The target comes first, then the binder that every later design descends from.

Target, Photosystem II Psb27 protein from *Fistulifera solaris* (possibly one domain of it): MVKRTILLLAALTASTSAFTPLQTDTARRNFLQNTATAGAALVLLPTAPAWAELEVPPQSTEYTFPTDWGLTFKYEEDAAKVRKHMLIATALAKGAPDMEDFGKNLKKEMVDFVSYYRRFPKVAGKPSFSTLYTSINVVAGHYTSYGYKYPLPEKRRKRLYQEYAEIEKSLKRGR
Starting binder, a 75-residue minibinder: SPLERMAAALEDAQRNFPRITRSPDDRVFTHYIITLNGVVEFLLAGDMDEEERALLAATRREIAEIQRGRREAFA

Predicted starting complex, target first:
């Protein structure tokens, strides 16, 4: 099942190769290597002993349904808003009222955020954007896998809370 | 099941690939990219052998190249 899903992904990306020309210049290769190495090292090496002591905040069915959906087109404001809404999603327990409508609103907001901001070099280069984009992919992957009514598993919540803290720290520094 | 839902989403994306990649609405393309990246992140959280992990890492790099190629084609 996992292997079949990976092979389906690979076949899909191979069919898009004609749309995406092969680019092999040295600067791009070095950038990809540095990014992959840093990300992989953080995920693989330090997680077992240190994260075993972290407590994940408890989930709840109680929350305030947001009324501030949508972009203001000011990056720091929008990034903070998306992070805030994703924090709510991460804290929701099964049976929370309007959980499906919440998830649909959040999914649209995350798509709009990435679509608008990734095109600006000054934003795309920010650590806050890179981390938020990764968090967005994790939450979106959960919605694809489980739908909008099922809460995020504990392992995913641990990762997301760490990333949300990193995003907040970066945004406070203007990064 | 989660894996069946993901496979269905990927098969739907494959069937609609020409429409998605040629759409002038960047939100259509972004939805597609986030779906692929979301599947990658779900699989990375699970158990894989070394060959599966290497294939997934290569696929992740190709997804990034798809995103770059679209920007160049629609610039």
């Amino acid at each position: 099942m996992v292997k079949r899903t990976i092979l389906l992904l690979a076949a899909l990306t191979a069919s898009t190769s004609a749309f995406t020309p092969l680019q092999t210049d040295t600067a791009r290769r070095n950038f990809l290597q540095n990014t992959a190495t840093a990300g992989a090292a953080l995920v693989l090496l330090p997680t077992a002993p240190a994260w075993a002591e972290l407590e994940v905040p408890p989930q709840s069915t109680e929350y305030t349904f947001p009324t501030d959906w949508g972009l203001t087109f000011k990056y720091e404001e929008d990034a903070a808003k998306v992070r805030k809404h994703m924090l709510i999603a991460t804290a929701l327990a099964k049976g929370a009222p309007d959980m499906e409508d919440f998830g649909k609103n959040l999914k649209k907001e995350m798509v709009d955020f990435v679509s608008y901001y990734r095109r600006f070099p000054k934003v795309a280069g920010k650590p806050s954007f890179s981390t938020l984009y990764t968090s967005i992919n994790v939450v979106a992957g959960h919605y694809t896998s489980y739908g909008y009514k099922y809460p995020l598993p504990e392992k995913r919540r641990k990762r997301l809370y760490q990333e949300y803290a990193e995003i907040e720290k970066s945004l406070k520094r203007g990064r | 099941s989660p894996l069946e839902r993901m496979a269905a989403a990927l098969e739907d994306a494959q069937r609609n690939f020409p429409r998605i990649t040629r759409s002038p609405d960047d939100r259509v393309f972004t939805h597609y990219i986030i779906t692929l990246n979301g599947v990658v992140e779900f699989l990375l959280a699970g158990d894989m052998d070394e060959e599966e992990r290497a294939l997934l890492a290569a696929t992740r790099r190709e997804i990034a190249e798809i995103q770059r190629g679209r920007r160049e084609a629609f610039a």

Psb27 is known as a helper protein in the assembly and repair of photosystem II. Every structure and every binding outcome described here was computed by a structure prediction model, and nothing was measured in a lab.

The starting binder is a bundle of three helices, and it is modelled against two areas of the target. One is a helical face. Here the binder's P2, R5, M6 and F42 sit against the target's S145 and Y146, and F42 also reaches R156. Binder D26 pairs its negative charge with the target's R118, and E41 does the same with R159. T30, H31 and I34 lie along V111 and its neighbors. The other area is the start of the target chain, a mostly greasy stretch. Binder residues such as L10, V39, L55 and T59 rest on it around I6 and L9.

The first round changed R5Y. R5 sits on helix 1 of the binder, and its long side chain lay against the target's S145 and Y146. The predicted binding call for R5Y against the target was a loss, and a large one. The model no longer settled on a trustworthy placement, so there are no new contacts to read. One plausible reason is shape: tyrosine is a rigid ring where arginine is long and flexible. The starting design remained the best design so far.

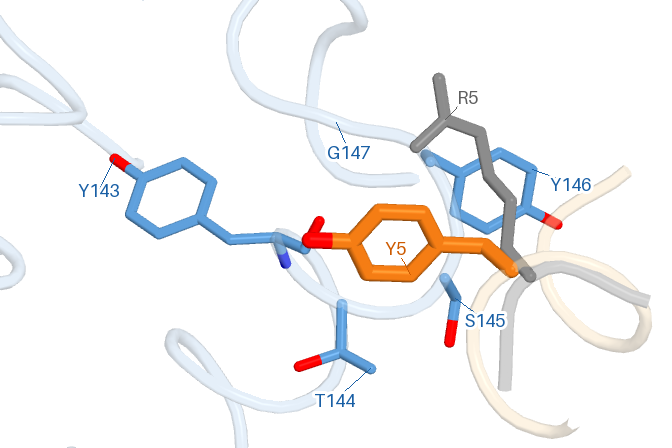
R5Y laid onto the earlier design's pose, with the old side chain in gray, the new one in orange and the target's Y143, T144, S145, Y146 and G147 in blue. The close-ups each come from a single predicted structure, whose polar contacts are dashed; the description keeps to bonds found in a majority of the models.

The next round made two changes, T21A/R61A. T21, at the end of helix 1, and R61, on helix 3, had no lasting contact with the target. T21A/R61A, predicted call: worse, by a plain margin. A21 now touched the target's F19, while A61 touched nothing. The binder also moved. L3 and L10 picked up T5 and L12, and the side chain of Y32 bonded to the backbone of L12. In exchange, R5 and F42 let go of Y146, and T30 lost its hydrogen bond to R118. The losses on the helical face may have outweighed the gains along the chain start, but the pair can't be split into separate effects.

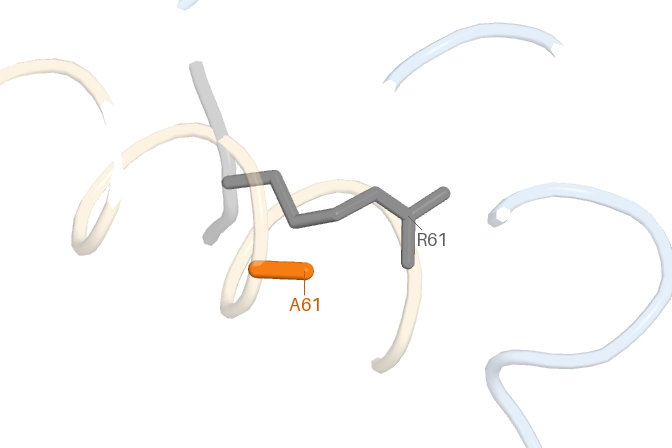
R61A on helix 3 of the binder, where no target residue is close enough to be drawn.

E52D came next, again on the starting design. E52, on helix 3, rested against the target's K3 and I6. Evaluated E52D: this binder was predicted to bind about as strongly as the best design so far. D52 formed a salt bridge with K3 and stayed against I6. Elsewhere, F29 swapped R118 for T16, Q67 lost its hydrogen bond to R118, and V39 left L9, while L10 reached L12 and T21 reached F19. Aspartate keeps glutamate's negative charge on a shorter side chain, which may be why so little changed overall. The starting design was kept.

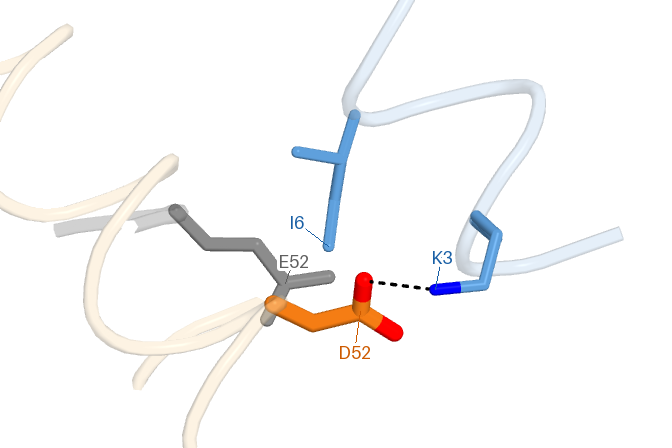
E52D beside the target's K3 and I6.

The following round tried R27Q. R27, on helix 2, held its positive charge uncomfortably close to the target's K108, which is also positive. The predicted binding call for R27Q was no real change. Q27 made a hydrogen bond to D112. L36 gained L12 and T59 gained T13, while V39 lost L9. Glutamine is neutral, so the clash of charges was gone, yet the contacts don't explain why that relief brought no predicted gain. The starting design still stood.

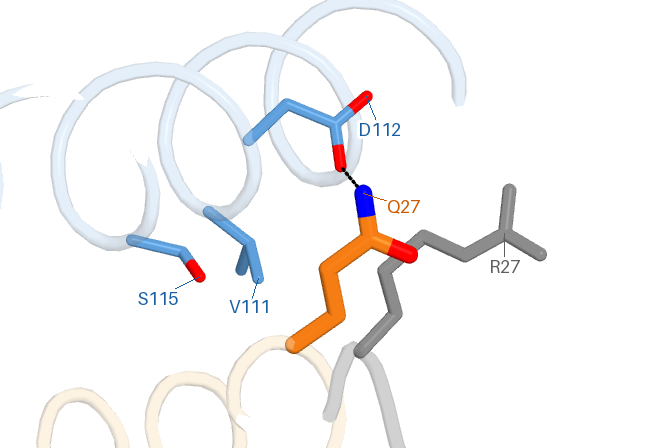
R27Q near the target's V111, D112 and S115.

P2R was next. P2, at the start of helix 1, is a compact residue that sat against the target's S145 and Y146. P2R, predicted call: much worse. The model gave no placement it could stand behind, so the new side chain's contacts are unknown. A likely problem is that a long, positively charged side chain replaced a small neutral one with the target's own R156 nearby. The starting design was kept.

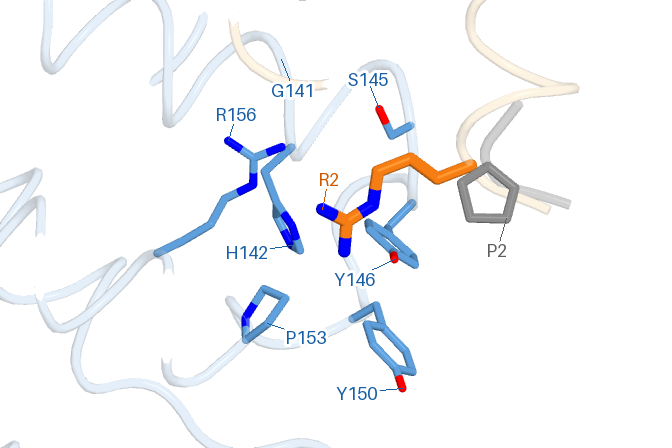
P2R laid onto the earlier design's pose, near the target's G141, H142, S145, Y146, Y150, P153 and R156.

The same change then returned with a partner, P2R/A54E. P2 had the contacts just described, and A54, on helix 3, had no lasting one. Evaluated P2R/A54E: this binder was predicted to bind far more weakly than the best design so far. Again no reliable placement emerged. P2R alone had already been predicted to cost a great deal, so this result is no surprise, and it says nothing clear about A54E. The starting design carried on.

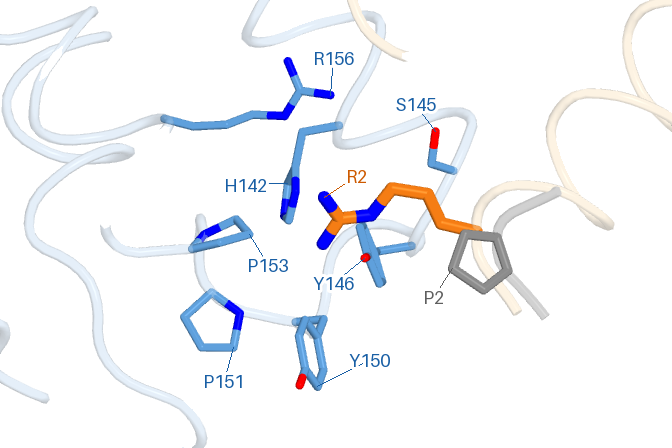
P2R, from the pair P2R/A54E, laid onto the earlier design's pose near the target's H142, S145, Y146, Y150, P151, P153 and R156.

The next round changed N37Q/T59I. N37, on helix 2, touched the target's N137, and T59, on helix 3, touched L9. The predicted binding call for N37Q/T59I was a gain, a clear one. Q37 kept N137 and added Y133, both by contact and through a hydrogen bond. I59 kept L9 and added A10. L10 also reached L12, F29 reached T16, and the side chain of Y32 bonded to the backbone of L12, though E41 lost N137 and V138. Both new side chains are larger than the old ones and may simply reach more of the target. This round alone can't divide the credit. N37Q/T59I became the best design so far.

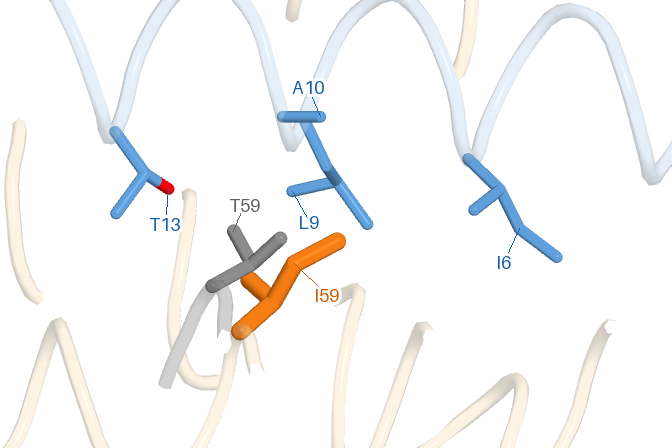
T59I, from the pair N37Q/T59I, near the target's I6, L9, A10 and T13.

On that new base, the next change was L10R. L10, on helix 1, nestled among the target's L8, L9 and L12. L10R, predicted call: much worse. The model lost its grip on where the binder sits. Placing a positive charge among three leucines, which offer it no partner, is a likely cause. The N37Q/T59I design was kept.

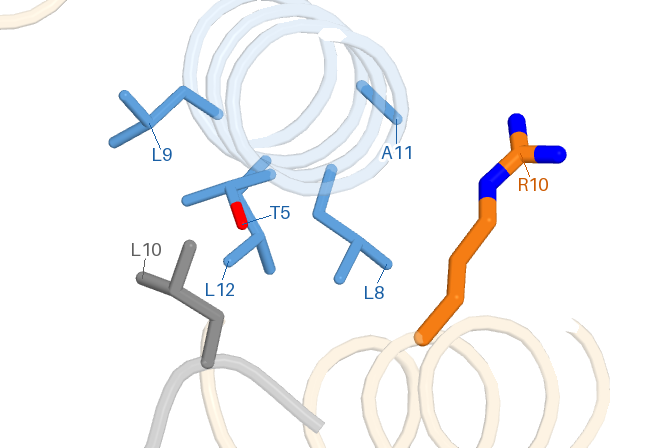
L10R laid onto the earlier design's pose, among the target's T5, L8, L9, A11 and L12.

T21V/E41D followed. T21 only grazed the target's F19, while E41, on helix 2, held a salt bridge with R159. Evaluated T21V/E41D: this binder was predicted to bind far more weakly than the best design so far. No dependable placement came out. Aspartate has the same charge as glutamate but a shorter reach, so the bridge to R159 may have suffered. T21V changed at the same time, so that remains a guess. The base was unchanged.

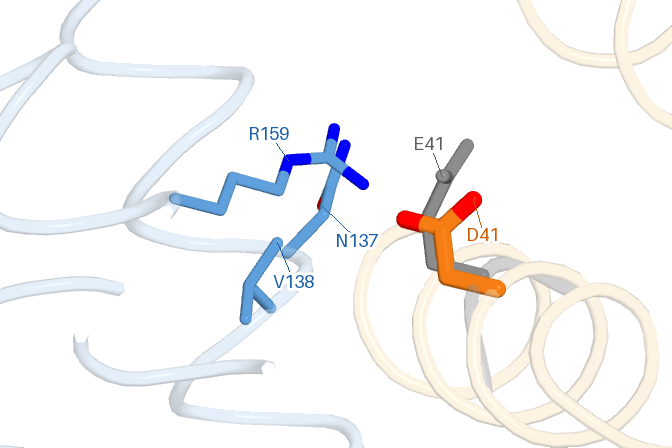
E41D, from the pair T21V/E41D, laid onto the earlier design's pose near the target's N137, V138 and R159.

Near the end of helix 3, the next round changed E72F. E72 had no lasting contact in the best design so far. The predicted binding call for E72F was a gain, again a clear one. F72 lay against the target's Q23. The large aromatic ring probably offers more surface to rest there than glutamate did. E72F was carried forward along with N37Q and T59I.

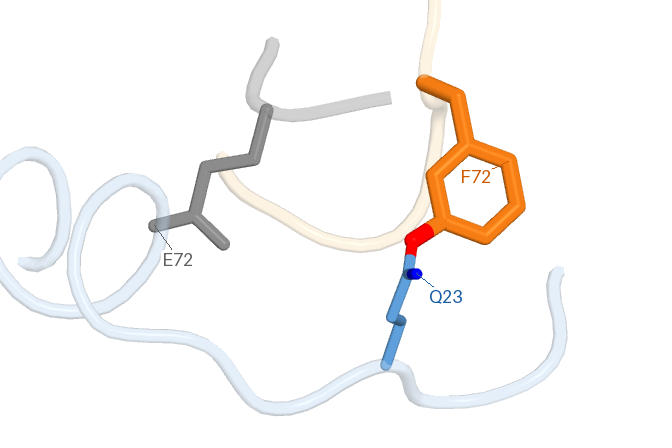
E72F near the target's Q23, with the old binder laid onto the new pose.

The next round put threonine back at position 59, I59T, leaving the other changes in place. I59 had been touching the target's L9 and A10. I59T, predicted call: worse, plainly so. T59 held L9 and met T13 but lost A10. E11 also let go of L8, and V39 let go of L9. Threonine is less greasy than isoleucine, which suits this stretch less well. Because only this position changed, the result supports isoleucine itself as a contributor to the earlier gain. I59 stayed.

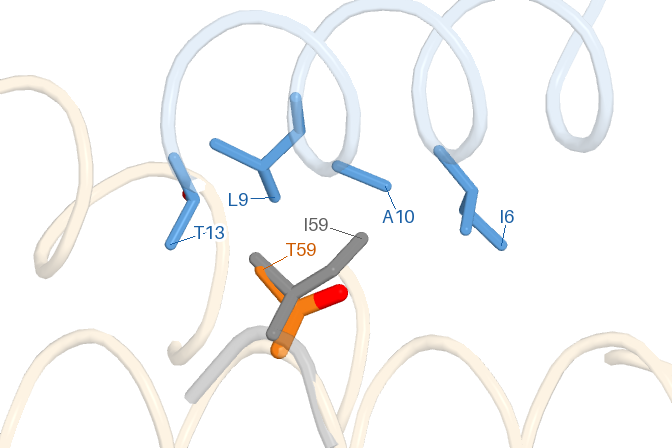
I59T near the target's I6, L9, A10 and T13.

F17Y/V39S came next. F17, on helix 1, touched the target's S15, T16 and F19, and V39, on helix 2, touched L9. Evaluated F17Y/V39S: this binder was predicted to bind far more weakly than the best design so far. The model offered no firm placement. Both changes add a hydroxyl group where the old side chain was purely greasy, which may be the trouble, but nothing shows which one mattered more. The best design so far was unchanged.

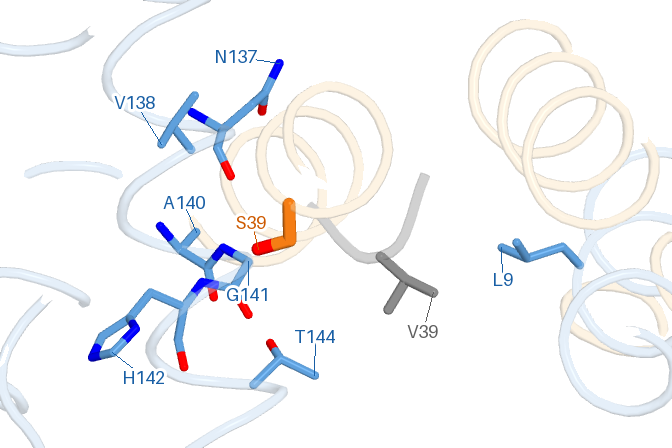
V39S, from the pair F17Y/V39S, laid onto the earlier design's pose near the target's L9, N137, V138, A140, G141, H142 and T144.

The round after that was M6L. M6, on helix 1, rested on the target's S145. The predicted binding call for M6L was a loss, and a large one. L6 had no lasting contact and the binder shifted. P2 came away from S145, E11 from L8, and D26 lost its hydrogen bond to S115. Leucine is greasy like methionine but shorter, so it may not reach as far. The contacts don't fully explain so large a drop from so mild a swap. M6 stayed.

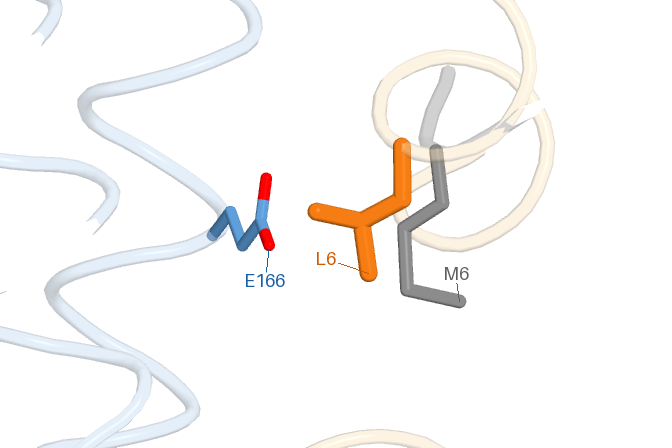
M6L near the target's E166, with the old binder laid onto the new pose.

Next was E62M. E62, on helix 3, touched the target's T13 and made a hydrogen bond to S17. E62M, predicted call: much better. M62 itself had no lasting contact, so the gain can't come from anything it touches. Instead the binder moved. L3 left M1 and V2, and L10 left L8. On helix 2, F29 met R118, I34 met I136, and T35 formed a hydrogen bond to K107. Losing the charged, polar tie to the chain start may have let helix 2 settle more fully on the helical face. E62M joined the best design so far.

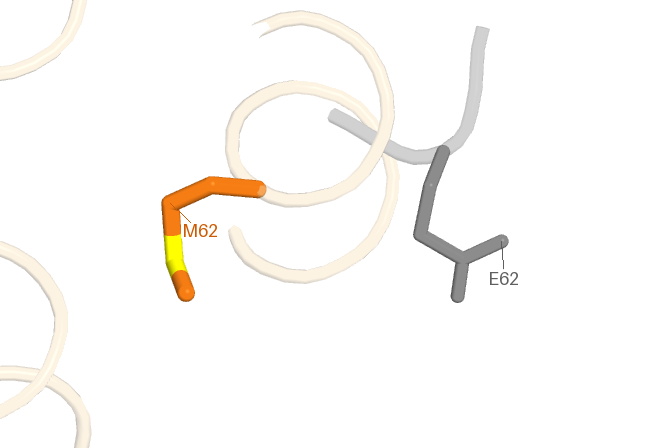
E62M on helix 3 of the binder, with the old binder laid onto the new pose and no target residue close enough to be drawn.

The next round changed F42G. F42, on helix 2, lay across the target's S145, Y146 and R156. Evaluated F42G: this binder was predicted to bind far more weakly than the best design so far. G42 made only a glancing contact with R156. The binder shifted back toward the chain start, where L3 met M1 and V2 again and L10 met L8. I34 lost I136, and T35 lost both K107 and T144. Glycine has no side chain to fill the space the ring had occupied, which probably loosened this end of helix 2. F42 stayed.

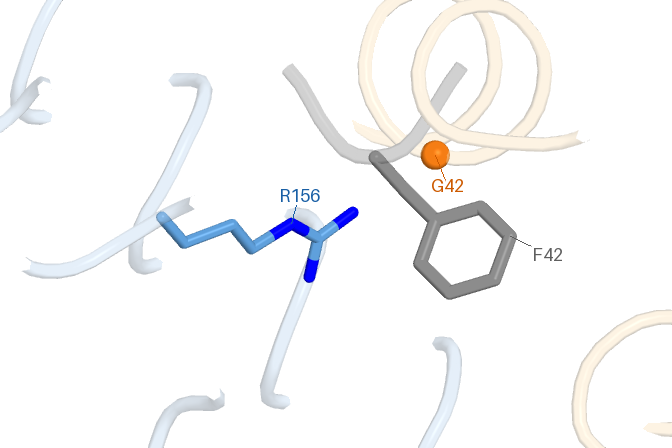
F42G near the target's R156, with the old binder laid onto the new pose.

That leaves the design with N37Q, T59I, E62M and E72F as the overall best, predicted to bind far better than the start.

Final design: SPLERMAAALEDAQRNFPRITRSPDDRVFTHYIITLQGVVEFLLAGDMDEEERALLAAIRRMIAEIQRGRRFAFA

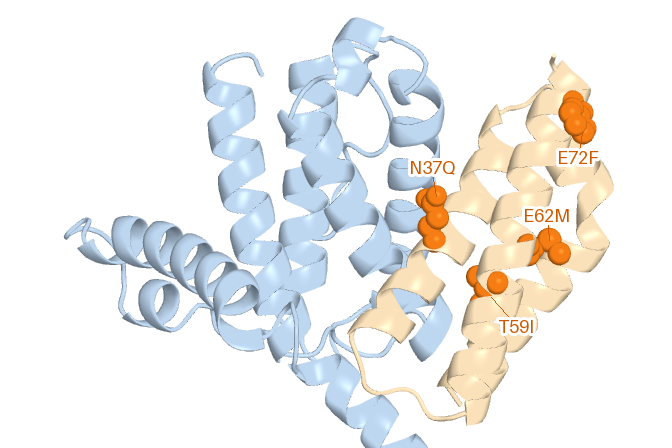
The whole final complex, with the target in pale blue, the binder in pale orange and the side chains that differ from the start as orange spheres.

In its modelled pose, the lasting contacts all lie on the target's helical face, and none remain with the chain start.

What does this target want from a binder? Around S145 and Y146, the predictions favor keeping a compact proline at position 2, arginine at 5, methionine at 6 and a large aromatic at 42. Each lost heavily in the one replacement tried on its own. Along helix 2, acids face the target's arginines: D26 meets R118 and E41 meets R159. D26 was never changed, and E41 was shortened only alongside T21V, so their importance is inferred from the contacts. T30, I34 and T35 also line this face but were never tested. Q37 bonds to Y133, though its share of the gain was never isolated.

Helix 3 teaches a subtler lesson. Isoleucine at 59, phenylalanine at 72 and methionine at 62 were all favored, yet none has a lasting contact in the final pose. The first two helped while the binder still leaned on the chain start, and whether they still matter is untested. Methionine at 62 suggests that a residue can help by changing how the whole binder sits.

As for what to avoid, the predictions warn against a positive charge at position 2 or 10, and against trimming F42 to nothing. Polar swaps at 17 and 39 look risky, though they were tried only together. Positions 27 and 52 seemed more forgiving, at least in the starting design.